The target was a subunit of cytochrome c oxidase, the terminal enzyme of the respiratory chain, from a flowering plant (Mesangiospermae). The sequence used may represent a single domain.

Target sequence: MAEIEIKTAPADFRFPTTNQTRHCFTRYVEYHRCVNAKGEETADCEKFAKYYRSLCPAEWVDKWNEQRENGTFPGPL

Starting minibinder, 71 residues: SEEEEMKLLRRLRKIVEKLEREESEELLKEAKEILKKLGYEVVINKLKKAKSREEIIEILKDFLEAMMEDN

Predicted starting complex, target first:
């Protein structure tokens, strides 16, 4: 199979090894911390959602969303 | 370094401004090279799936905002 591969995320996202991982994870955590502080319906947090969606591979976001639902997400929420 | 990252991001912003005014395969190639140097192959993959010039420009503008916007 000849396709462009997106690198898998590091096992411990709290200690990222690339600029993509660092910026992506930072924006994802900012969004969820914002929602936790201000509520899900606020417009103030939507820019952080736009940012992480612009920077993060969809596969990473899907995995992190599942981890949050299961209580296993390693980030500082 | 973050100084080099910012230099590349400023150049990319200028490239996008030019691409809004004129089509240029050379400028688009340079934009992709900058994204590769920054380590953002996810954005390059989005550009490959884009179906119009307008979508390409939108993808690049959204990336720049996500990287350069202070909260």

The starting design covered a mostly helical site on the target, where H23, Y51, L55 and P57 offered packing surfaces among the polar N19 and Q20 and the basic R22, R27 and K50. None of these binders was made or assayed; all structures and binding effects were predicted.

## Step 1: positions 5 and 45

The binder received E5→H and N45→Y. E5, in helix 1, had formed a salt bridge with target R22 and a hydrogen bond with H23, while N45, in helix 3, had only grazed target I4 and I6. The variant was predicted to bind worse and was dropped. It could not be placed reliably on the target, so loss of the charge pairing was only a possible cause.

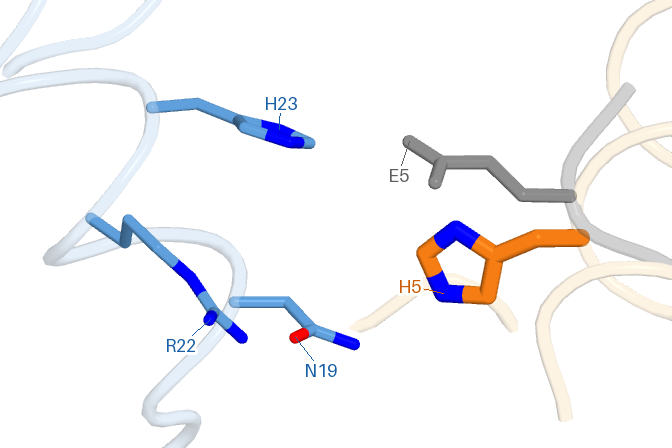
E5→H beside target N19, R22 and H23, with the old side chain in gray, the new one in orange and target residues in blue. Throughout, dashed lines are the polar contacts of just the one model drawn; a bond that most other predictions lack is treated as absent in the text.

## Step 2: positions 38 and 66

L38→F was paired with A66→G. L38, in helix 2, had brushed target N19. A66, in helix 4, had rested against target Y51 and L55, with its backbone hydrogen-bonded to R27. Predicted binding was worse, and no dependable pose emerged. Glycine may have removed useful packing and loosened the helix, although the bulkier phenylalanine could also have been responsible.

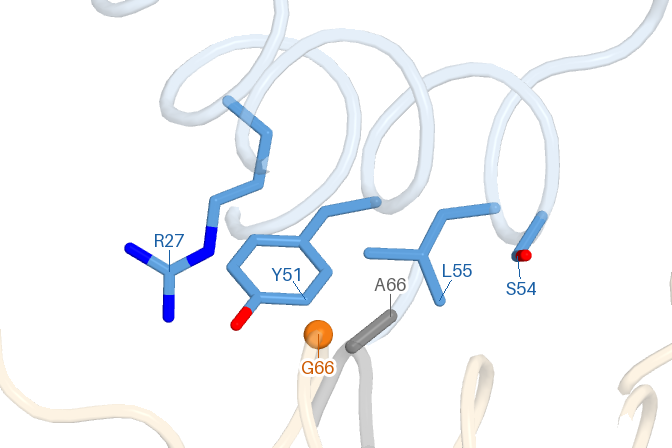
A66→G with target R27, Y51, S54 and L55.

## Step 3: positions 36 and 40

The edits were K36→N, at a helix 2 position without persistent target contact, and Y40→F, in the following loop. Y40 had lain against target Q20, H23 and L55 and hydrogen-bonded to the N19 backbone. This variant was predicted to bind far better and replaced the starting sequence as the working design.

F40 kept that packing and extended it to target N19, while binder N36 made no lasting contact. New hydrogen bonds joined the binder backbone at L38 to target N19, and at E41 and V42 to target Q20. Removing the hydroxyl plausibly let the loop and its neighbors settle more snugly, although this step alone did not separate the edits.

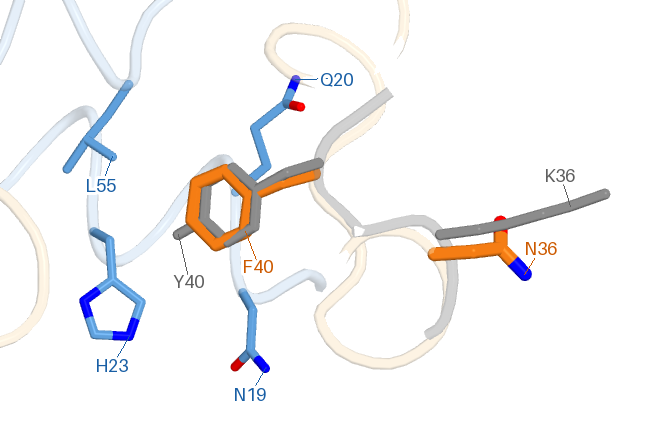
Y40→F and K36→N with target N19, Q20, H23 and L55.

## Step 4: positions 32 and 71

K32→V altered a helix 2 residue that had not engaged the target, and N71→Q altered the C-terminus, which had lightly touched target R27, E30 and F48. The pair was predicted to bind better and was carried forward.

In a shifted pose, V32 met target I6 and Q71 only skimmed target R27. Binder E5 and L8 now lay against target F15, and binder E4 paired with target R14. The E5 salt bridge to target R22 and the F40 packing against target N19 were lost. The new nonpolar contacts may have outweighed these losses, but neither edit could be credited alone.

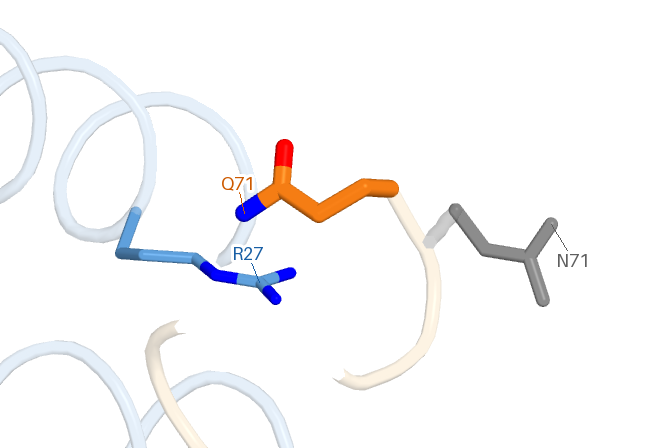
N71→Q near target R27, with the old binder superposed on the new pose.

## Step 5: positions 37 and 69

K37→R was combined with E69→S. K37, in helix 2, had sat near the like-charged target R14. E69, in the C-terminal tail, had contacted target Y51 and made a backbone hydrogen bond to R27. The variant was predicted to bind worse and was set aside. R37 gained a salt bridge to target D12 but remained near R14, and S69 still engaged target R27 and Y51. Binder N36 lost the packing it had by then acquired against target T8 and A9, which may have offset the new bridge.

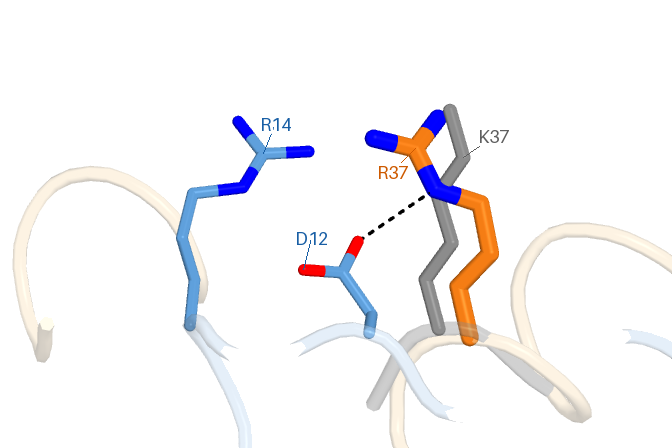
K37→R with target D12 and R14.

## Step 6: positions 42 and 66

V42→I and A66→K both enlarged interface side chains. V42, in helix 3, had contacted target Q20, L55 and P57, and A66 had engaged target R27, Y51 and L55. Binding was predicted to be far worse, with no trustworthy pose. Crowding around target L55 was a plausible cause, as was placing lysine near target R27.

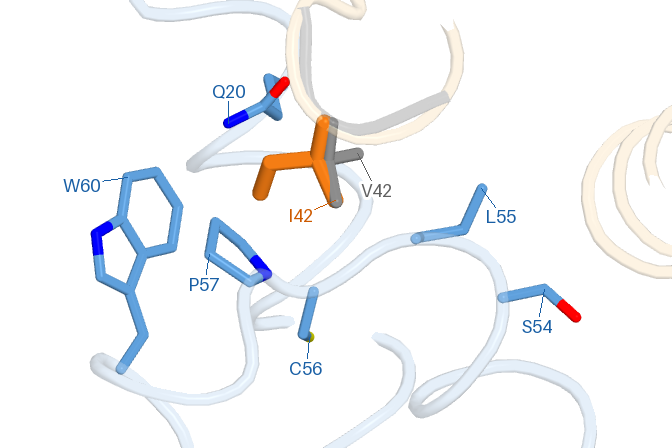
V42→I, superposed on the earlier pose, with target residues including Q20, L55 and P57.

## Step 7: positions 38 and 40

This step introduced L38→A and F40→L. L38 had leaned on target F15 while its backbone bonded to N19, and F40 had covered target Q20, H23 and L55. The result was predicted to bind far worse, and its placement was uncertain. Both edits reduced nonpolar surface, probably leaving this part of the interface underfilled.

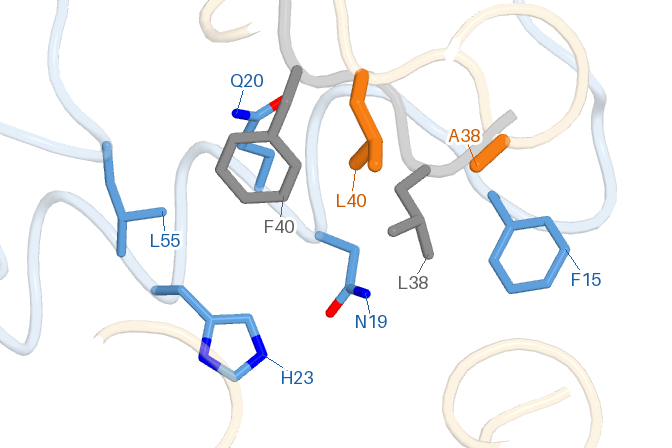
F40→L and L38→A with target F15, N19, Q20, H23 and L55.

## Step 8: position 40

F40→Y, made alone, returned a hydroxyl to the ring lying against target Q20, H23 and L55. The reversion was predicted to bind far worse, so F40 stayed. Y40 packed only against target Q20. Binder L38 lost its backbone bond to target N19, and binder N36 lost its hold on target A9, although V42 and D62 gained packing against target C56 and K50, respectively. This isolated the preference for phenylalanine and suggested that the hydroxyl was too bulky or too polar for the snug arrangement.

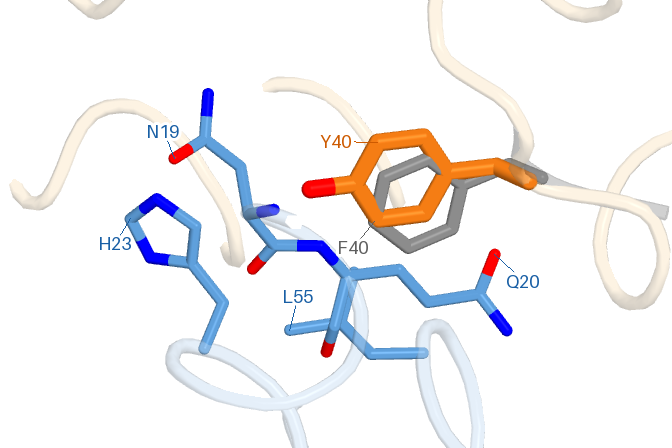
F40→Y with target N19, Q20, H23 and L55, the old binder superposed on the new pose.

## Step 9: positions 8 and 70

L8→F accompanied D70→E. L8, in helix 1, had touched target F15. D70, in the tail, had nestled against target K47 and Y51, forming a salt bridge and a hydrogen bond, respectively. The prediction was for worse binding. F8 reached target R14 and F15, but E70 held no stable contact, and binder E4 lost its bridge to target R14. The longer acid may have fitted poorly where aspartate had sat.

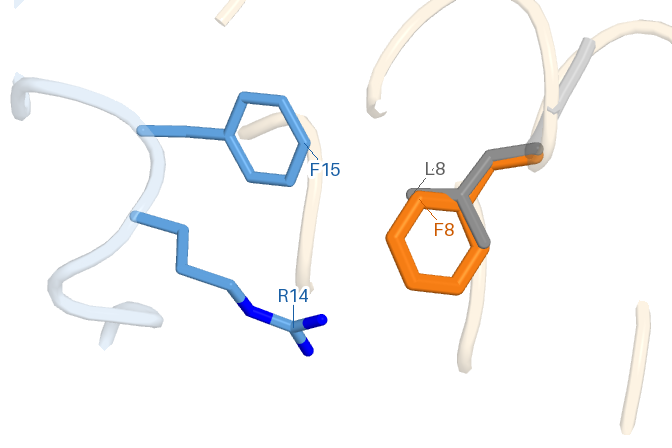
L8→F beside target R14 and F15.

## Step 10: positions 28 and 46

The binder received L28→H in helix 2 and K46→T in helix 3. L28 had rested on target I4, and K46 had hydrogen-bonded to the backbone of target R53. This variant was predicted to bind worse. Neither new residue engaged the target, and the pose moved, with binder E5 regaining target R22 but losing F15 and N19. Histidine was probably a poorer partner for isoleucine, and threonine too short to replace lysine.

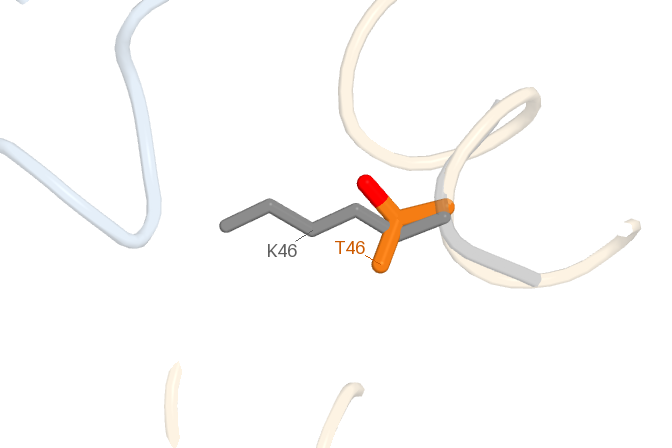
K46→T, with the old binder superposed on the new pose and no target residue near enough to draw.

## Step 11: position 54

E54→D shortened a helix 4 residue that had no sustained target contact. Predicted binding was about the same, and the edit was not kept. D54 likewise stayed free of the target, and the loss of packing between binder K48 and target I6 had little apparent cost.

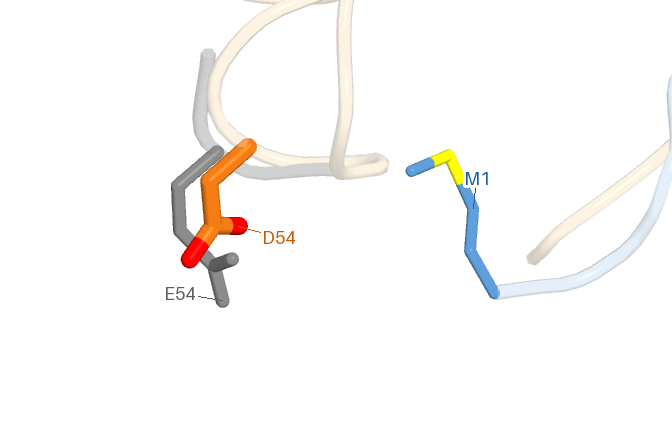
E54→D with target M1.

## Step 12: positions 1 and 40

S1→L was made with F40→T. The N-terminal S1 had grazed target R14 and F15, while F40 had sat against target Q20, H23 and L55. The pair was predicted to bind far worse. L1 reached target H23, but T40 retained only a glancing contact with Q20, and binder E4, E5 and N36 lost interactions. Losing the ring was the likelier cause, given the other position 40 variants.

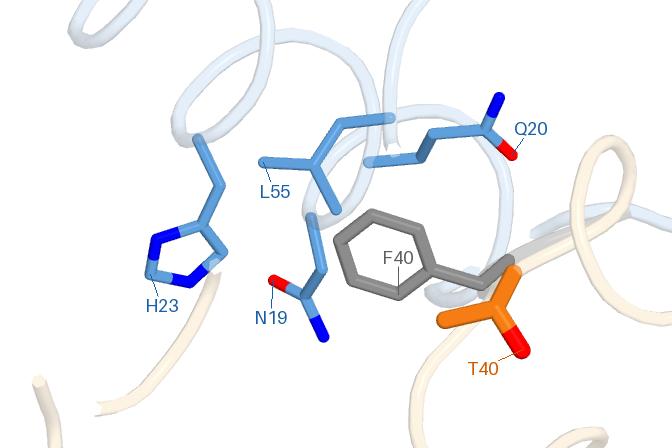
F40→T with target N19, Q20, H23 and L55.

## Step 13: position 10

R10→Y replaced a helix 1 residue with no regular partner on the target. The variant was predicted to bind better and became the working design. Y10 had no such partner either, although binder I44 gained packing against target T8. The contacts did not clearly explain the improvement.

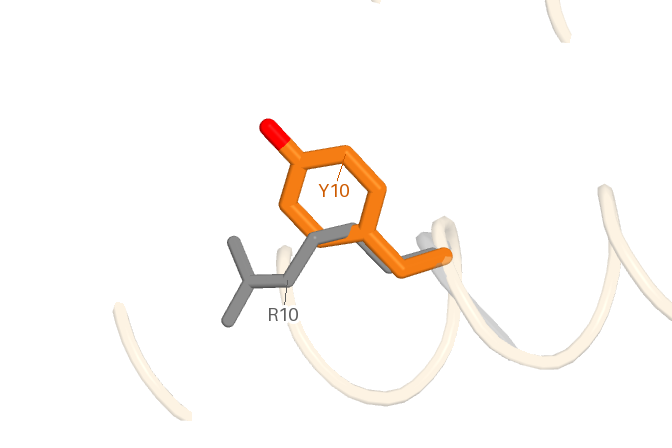
R10→Y, with no target residue near enough to draw.

## Step 14: positions 25 and 54

E25→A and E54→R removed acids from helices 2 and 4, neither in persistent contact with the target. Predicted binding was essentially unchanged, and the working design stood. Both replacements also stayed off the interface, which probably explained their tolerance.

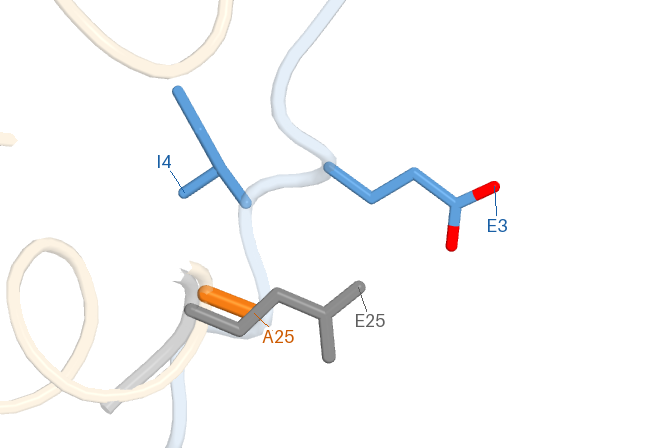
E25→A with target E3 and I4.

## Step 15: position 53

In binder helix 4, R53→K changed a residue that had just brushed target M1. The variant was predicted to bind about equally well and was not retained. K53 made no lasting contact. As in step 14, binder I44 lost its packing against target T8, suggesting that this contact mattered little.

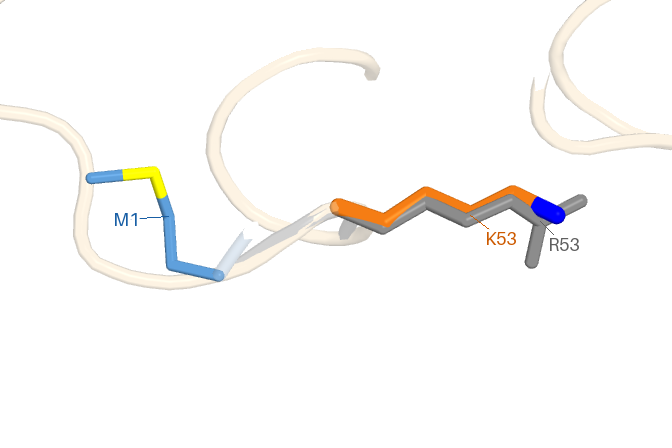
Binder R53→K with target M1.

## Step 16: positions 4 and 69

E4→M was combined with E69→D. In the working design, E4 of helix 1 had lain against target F15, and the E69 backbone had bonded to target R27. Worse binding was predicted. M4 preserved the F15 contact and D69 engaged target Y51, but binder D70 lost its salt bridge to target K47 and its hydrogen bond to Y51. D69 may have displaced its neighbor from a more useful arrangement.

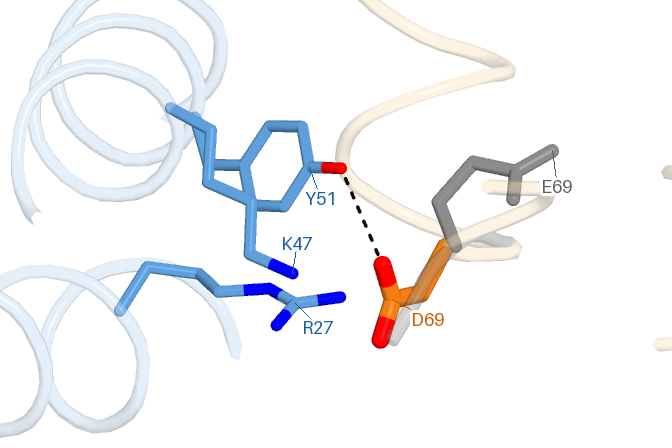
E69→D with target R27, K47 and Y51.

## Final design and site preferences

The best design carried R10→Y, K32→V, K36→N, Y40→F and N71→Q. It was predicted to bind far better than the starting design, with a confidently modelled interface.

Final sequence: SEEEEMKLLYRLRKIVEKLEREESEELLKEAVEILNKLGFEVVINKLKKAKSREEIIEILKDFLEAMMEDQ

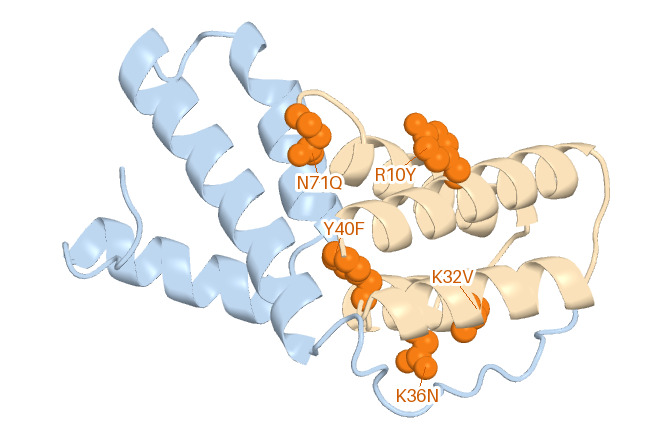
The final complex, with the target in pale blue, the binder in pale orange and side chains that differ from the start as orange spheres.

The predictions most clearly favored phenylalanine at binder position 40, against target Q20, H23 and L55, with the nearby backbone bonded to target N19 and Q20. Other interface preferences rested on paired edits and modelled contacts. These favored compact V42 and A66, alongside F63 and M67, around target L55; leucines at 8 and 38 against target F15; and aliphatic residues at 28 and 32 against target I4 and I6. Polar support came from binder E5 at target N19 and H23, a long K46 reaching the target backbone, and acids facing target lysines: D62 and E65 at K50, and D70 at K47.

The predictions disfavored tyrosine at position 40 and, less certainly, smaller residues there, glycine or lysine at 66, and tail edits that disturbed the contacts of binder D70.